# Designing a minibinder against a Sulfurovum beta-lactamase

The target is a beta-lactamase from an unclassified Sulfurovum, possibly just one domain of it.

Target sequence: MATLQEAIDAFNNNELELSFKLFHELKSTNDADVLFYIGLHYKEGYGTAVDMDNALYYWKKANNKGSLDAKYRLLEITQTTSQCCKN

Starting binder: SKEAAEEAEELAEEVKSHPPEDKKKLKEVLEKQRGSKSKKPIKPAVVQLEIKSRKKGSPMADFLLRLHELMDGQDDKEAKKIAERILEALEQ

Structure prediction before any mutation:
Amino acid sequence: MATLQEAIDAFNNNELELSFKLFHELKSTNDADVLFYIGLHYKEGYGTAVDMDNALYYWKKANNKGSLDAKYRLLEITQTTSQCCKN
Amino acid sequence: SKEAAEEAEELAEEVKSHPPEDKKKLKEVLEKQRGSKSKKPIKPAVVQLEIKSRKKGSPMADFLLRLHELMDGQDDKEAKKIAERILEALEQ
């Protein structure tokens, strides 16, 4: 099982495929930071294809767990997407 | 683009008003990307600093969010120019 620090280290070293794998291993912890990072990987395409549906899903969960970073990312996205998508 | 350059200048001016401790940390992150020795990508490092800053309640976190979003909208070359502009402001 990966540690949060190992996943963050991979992220900082641009080992984005490894970073994505490690954060997904940690997903069962429901840690707000872990969920935020998963959403970020989907939003930016870090180690995976860009997938806005998954980005929103994980950031919504992270926000529910108290991630202010997810809150601010969601606010930006909903402002830019509210013109064509309400859900 | 002209719009991105204008926002970069706004961020460069804004960064000067932040606490010296926060500016020093940002300077260290950006310096790692400078020159031929830059092997770490700048965007992930900026996000990492943003998250740490937000946990401490630092206003630098909101600055870093804006910086990352600006760089994300640009190609790598423009993103590096933005980072260099911020670094120049920090070195004053």

All structures and binding effects here, however plausible, are computed predictions rather than measurements.

1. What does H68I do in the binder's fourth helix, where His68 rests against the target's Glu44? It is expected to hurt, so the starting design remains the reference. The variant has no reliable pose, which leaves the cause open.

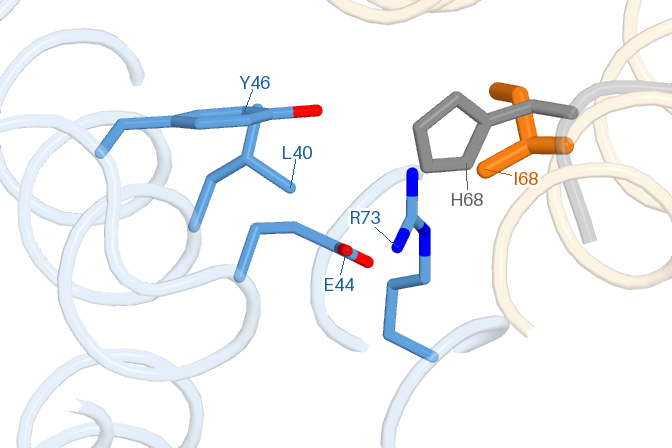
H68I near target Leu40, Glu44, Tyr46 and Arg73, with the old side chain gray, the new one orange and target residues blue. Throughout, dashed lines are the polar contacts of just the one model drawn; only those that persist from model to model count as bonds in the text.

2. How does P44L fare in the binder's third helix, where Pro44 touches the target's Phe11? It scores far above the reference and takes its place. Leu44 reaches target Phe11, Asn14, Leu16 and Tyr46, probably filling a largely hydrophobic patch that proline only grazes. The binder's Gln48 also gains hydrogen bonds to Asn14 and the Phe11 backbone, and its Lys43 pairs with target Glu44.

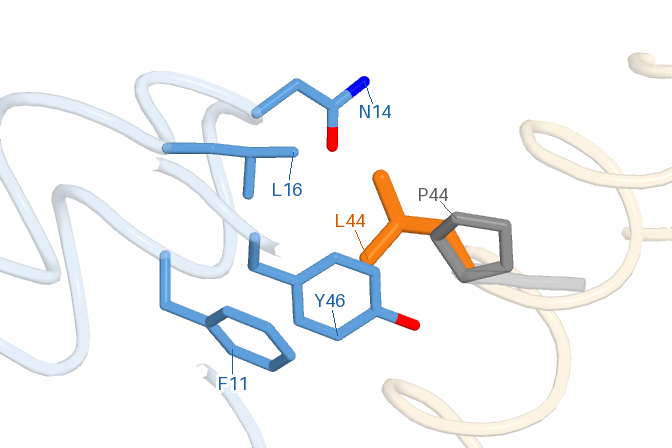
P44L with target Phe11, Asn14, Leu16 and Tyr46, the old binder laid onto the new pose.

3. Glu69, in the binder's fourth helix, forms a salt bridge with target Arg73 but lies against the like-charged Glu76. What happens with E69L? The variant scores far below the reference. Leu69 touches only Glu76, and binder Lys43 loses its salt bridge too. Leucine seems to give up a charge pair without finding new packing in return.

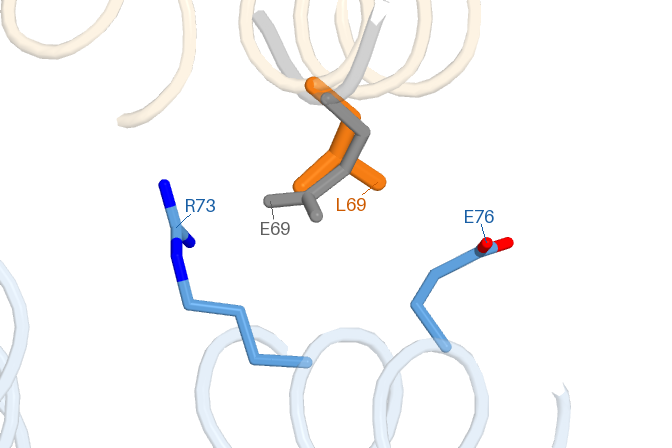
E69L with target Arg73 and Glu76.

4. What if E69K reverses the charge of that same glutamate between target Arg73 and Glu76? The result is about level with the reference, and Glu69 stays. Lys69 packs against target Glu76 and Thr80 and hydrogen-bonds to the latter, which may offset the lost bridge.

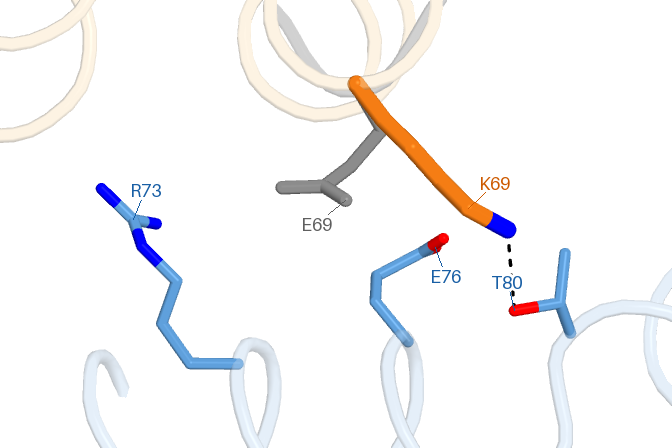
E69K with target Arg73, Glu76 and Thr80.

5. Binder Ile51, in the third helix, sits against the target's Phe36 and Tyr37. How does I51W compare? This replacement is expected to hurt badly. Trp51 hydrogen-bonds to Tyr37 and reaches target Ile8, but leaves Phe36. The large ring probably cannot settle where isoleucine fits.

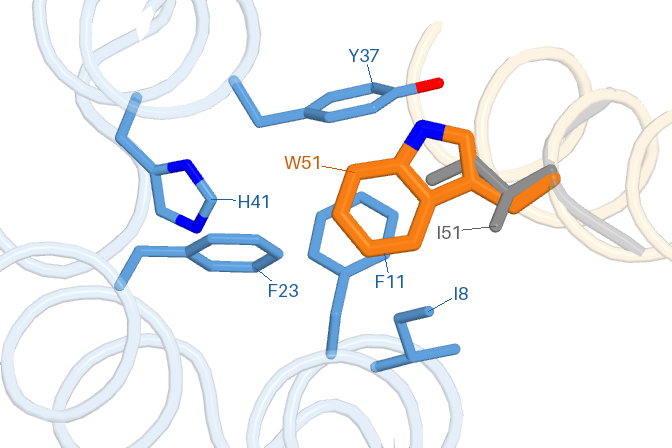
I51W with target Ile8, Phe11 and Tyr37, the old binder laid onto the new pose.

6. What comes of V47W + H68W, given that binder Val47 contacts target Leu40 and His68 now hydrogen-bonds to target Glu44? The pair falls far below the reference. No dependable pose emerges. Two tryptophans may crowd the interface, but neither can be blamed individually.

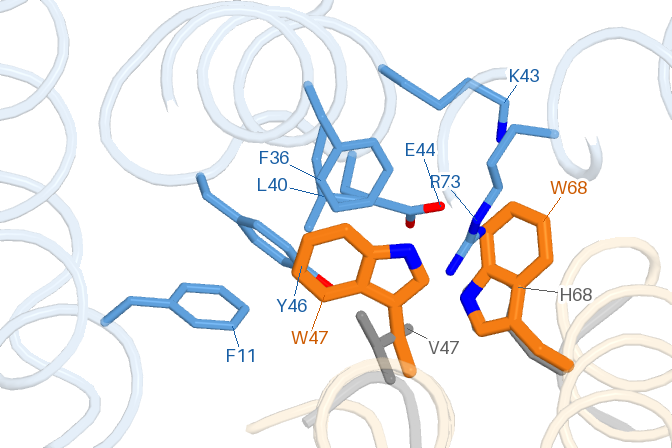
V47W + H68W near target Phe11, Leu40 and Glu44, the variant laid onto the earlier design's pose.

7. Binder Gln48 packs against target Phe11 and hydrogen-bonds to its backbone and to Asn14, while Asp72 pairs with target Lys43, close to Glu44. What does Q48N + D72E do? It is expected to hurt considerably. Asn48 still touches Phe11 but trades both hydrogen bonds for one to target Asn12. Glu72 loses the salt bridge yet stays near Glu44's negative charge. Side-chain length could matter at either position.

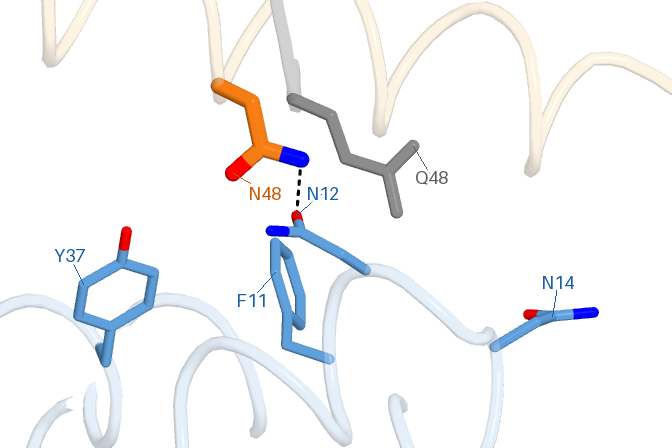
Q48N with target Phe11, Asn12, Asn14 and Tyr37.

8. How does R54M fare, when the binder's third-helix Arg54 lies along target Leu68, Asp69 and Tyr72 and forms a salt bridge with Asp69? It scores far below the reference. Met54 still touches Asp69 and Tyr72, but a neutral chain cannot pair with the aspartate, which likely accounts for much of the drop.

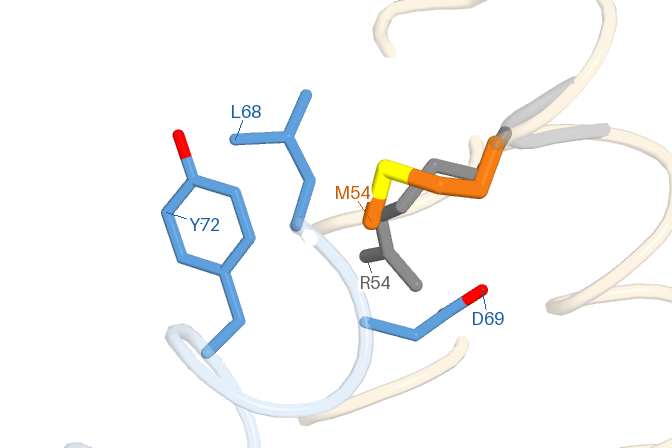
R54M with target Leu68, Asp69 and Tyr72.

9. What does E69F make of the spot where binder Glu69 pairs with target Arg73 and abuts Glu76? It is expected to help, and the variant becomes the reference. Phe69 packs against target Arg73, Glu76 and Ile77. Its broad ring apparently covers enough surface to repay the lost salt bridge, as leucine in step 3 does not.

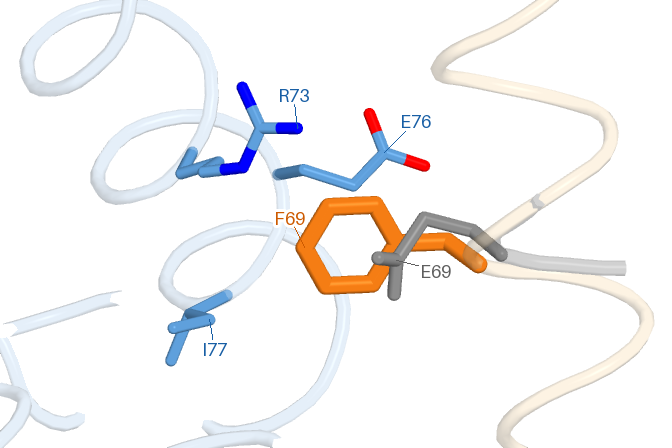
E69F with target Arg73, Glu76 and Ile77.

10. Binder Leu44 nestles among target Phe11, Leu16 and Tyr46. What is the effect of L44Y? The variant lands far below the reference. Tyr44 keeps Leu16 and Tyr46 but loses Phe11, and binder Gln48 lets go of target Asn14. The long, rigid side chain seems the wrong shape for this patch.

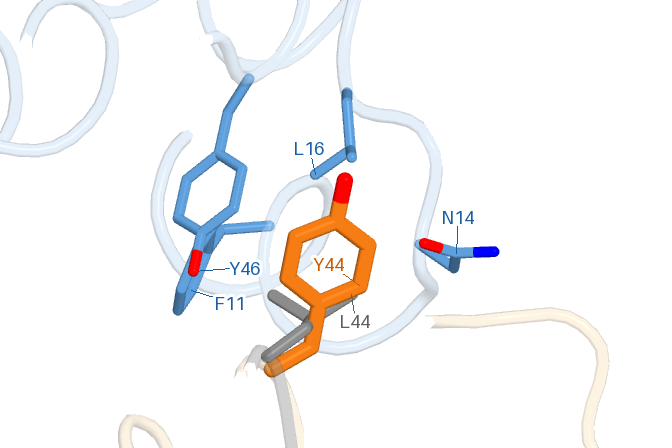
L44Y with target Phe11, Asn14, Leu16 and Tyr46.

11. Does K55L matter, when the binder's third-helix Lys55 has no stable target contact in the reference? It is expected to hurt a great deal. Leu55 picks up a contact with target Ile8, and the contacts do not explain the drop.

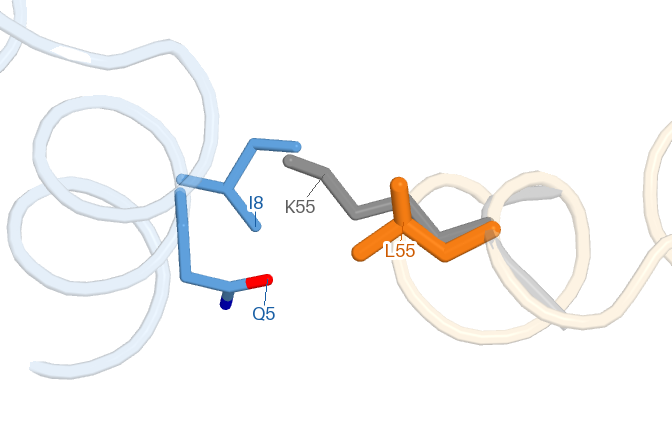
K55L with target Gln5 and Ile8, the old binder laid onto the new pose.

12. What about K43A + K55N, which replaces binder Lys43, paired with target Glu44, along with the unengaged Lys55? The score is essentially unchanged, and the reference stands. Ala43 only brushes target Tyr46, and Asn55 finds no lasting partner. The Lys43 salt bridge appears dispensable, unless the two replacements offset each other.

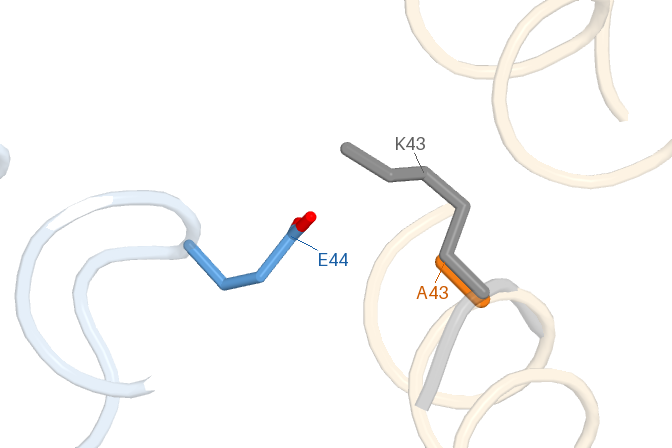
K43A with target Glu44.

13. In the binder's fourth helix, His68 hydrogen-bonds to target Glu44 and Gly73 has no regular contact. How does H68F + G73K compare? It scores above the reference, and both replacements are carried forward. Phe68 lies against Glu44, while Lys73 forms a salt bridge with target Glu76. Ring packing, the new charge pair or a helix steadied by losing glycine could each contribute, and this step cannot separate them.

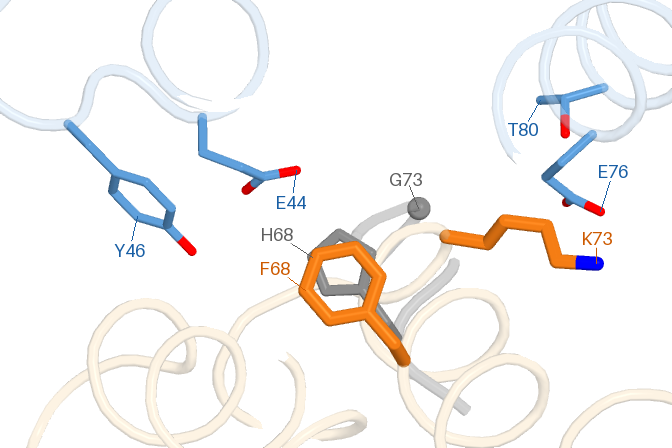
H68F + G73K with target Glu44, Tyr46, Glu76 and Thr80.

14. Binder Glu50 pairs with target Arg73 near the like-charged Asp69, and Lys55 now grazes target Asp33. What follows from E50L + K55V? Together they are expected to hurt substantially. Leu50 and Val55 make only glancing contact with target Tyr37 and Ile8, respectively, and binder Ile51 slips off Phe36. The lost salt bridge may matter, but so may a hydrophobic residue at 55, as in step 11.

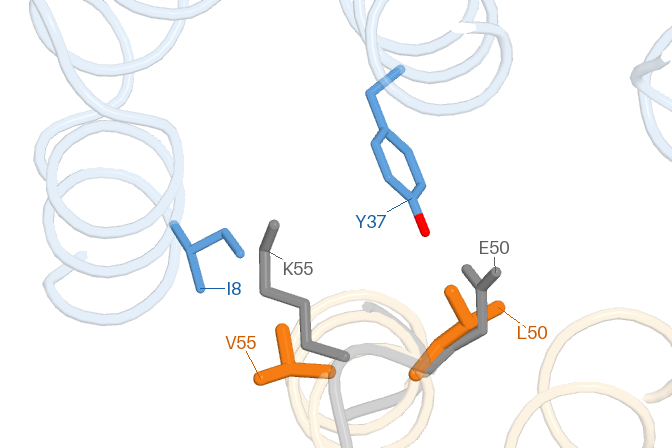
E50L + K55V with target Ile8 and Tyr37, the old binder laid onto the new pose.

15. What does K40A do, given that binder Lys40 hydrogen-bonds to the backbone of target Gly45 and leans on Tyr46 in the same loop? It scores about even with the reference, so Lys40 is retained. Ala40 makes no steady contact, suggesting that these loop interactions contribute little.

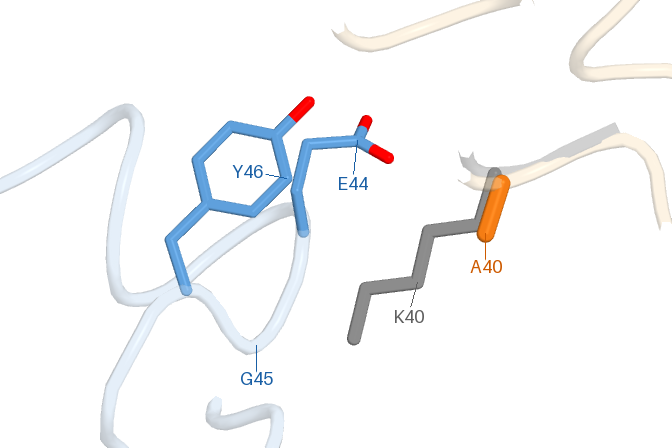
K40A with target Glu44, Gly45 and Tyr46.

16. How does I51F + L65W fare, where binder Ile51 meets target Phe36 and Tyr37, and fourth-helix Leu65 meets Tyr72? The pair scores far below the reference. The binder shifts: Phe51 contacts target Ile8, Phe11 and Tyr37, while Trp65 leaves Tyr72 for Phe36, Tyr37 and Leu40. The added bulk probably displaces the helices, though either replacement could be responsible.

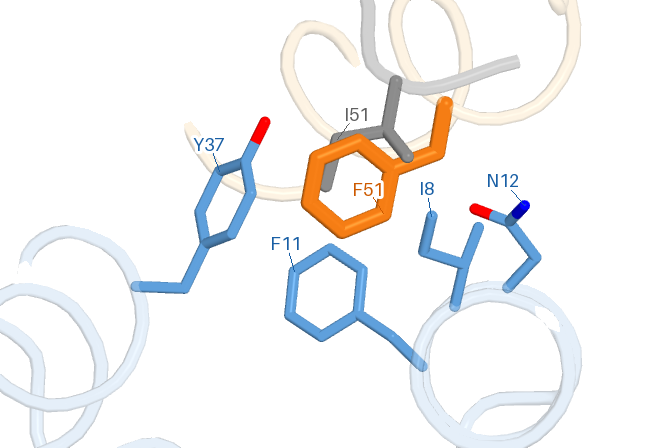
I51F with target Ile8, Phe11, Asn12 and Tyr37, the old binder laid onto the new pose.

17. What happens when L44Q puts an amide in place of the binder leucine that touches target Phe11, Leu16 and Tyr46? It is expected to hurt severely. Gln44 keeps Tyr46 and hydrogen-bonds to target Asn14, while binder Gln48 loses its own bond to that residue. A polar contact seems a poor exchange for packing against Phe11 and Leu16.

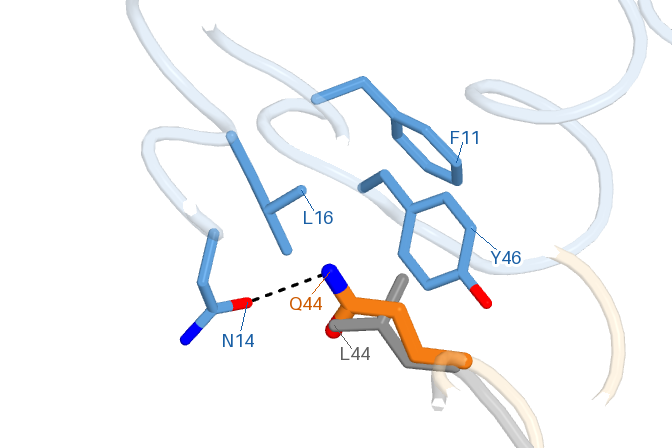
L44Q with target Phe11, Asn14, Leu16 and Tyr46.

18. How does L44R + K52R compare, replacing that same leucine and binder Lys52, which rests on target Asn12? The variant scores far below the reference. Arg44 hydrogen-bonds to target Asn14 and touches Leu16 and Tyr46, while Arg52 scarcely reaches Asn12. Like tyrosine and glutamine at 44, arginine misses Phe11, a likely cause, although K52R may share the blame.

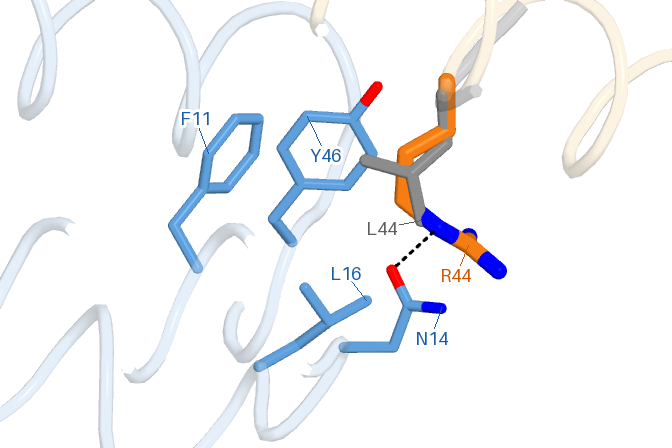
L44R with target Phe11, Asn14, Leu16 and Tyr46.

The best design is the reference from step 13, carrying P44L + H68F + E69F + G73K. It scores far above the start, with a confidently predicted interface.

Final binder: SKEAAEEAEELAEEVKSHPPEDKKKLKEVLEKQRGSKSKKPIKLAVVQLEIKSRKKGSPMADFLLRLFFLMDKQDDKEAKKIAERILEALEQ

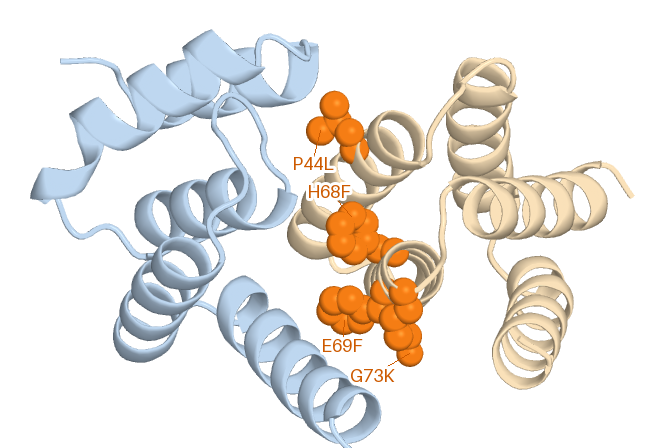
The final complex, with the target pale blue, the binder pale orange and side chains that differ from the start as orange spheres.

The predictions favor, above all, leucine at binder position 44, against target Phe11, Leu16 and Tyr46. Along the same helix, they favor a compact hydrophobic Ile51 on target Phe36 and Tyr37, and a positive Arg54 beside target Asp69. In the fourth helix, phenylalanine suits position 69, over target Arg73 and Glu76. Phe68 against target Glu44 and Lys73 opposite Glu76 are supported only as a pair.

Binder Val47, Leu65, the hydrogen-bonding Gln48 and the salt-bridging Glu50 and Asp72 seem worth keeping, although none is tested alone. Binder Lys40 and Lys43 look more tolerant of change.

The predictions argue against polar or oversized side chains at binder position 44, large rings at 51, hydrophobic residues at 55, isoleucine at 68 and leucine at 69. Added hydrophobic bulk appears to pay only where its shape fits the target's surface.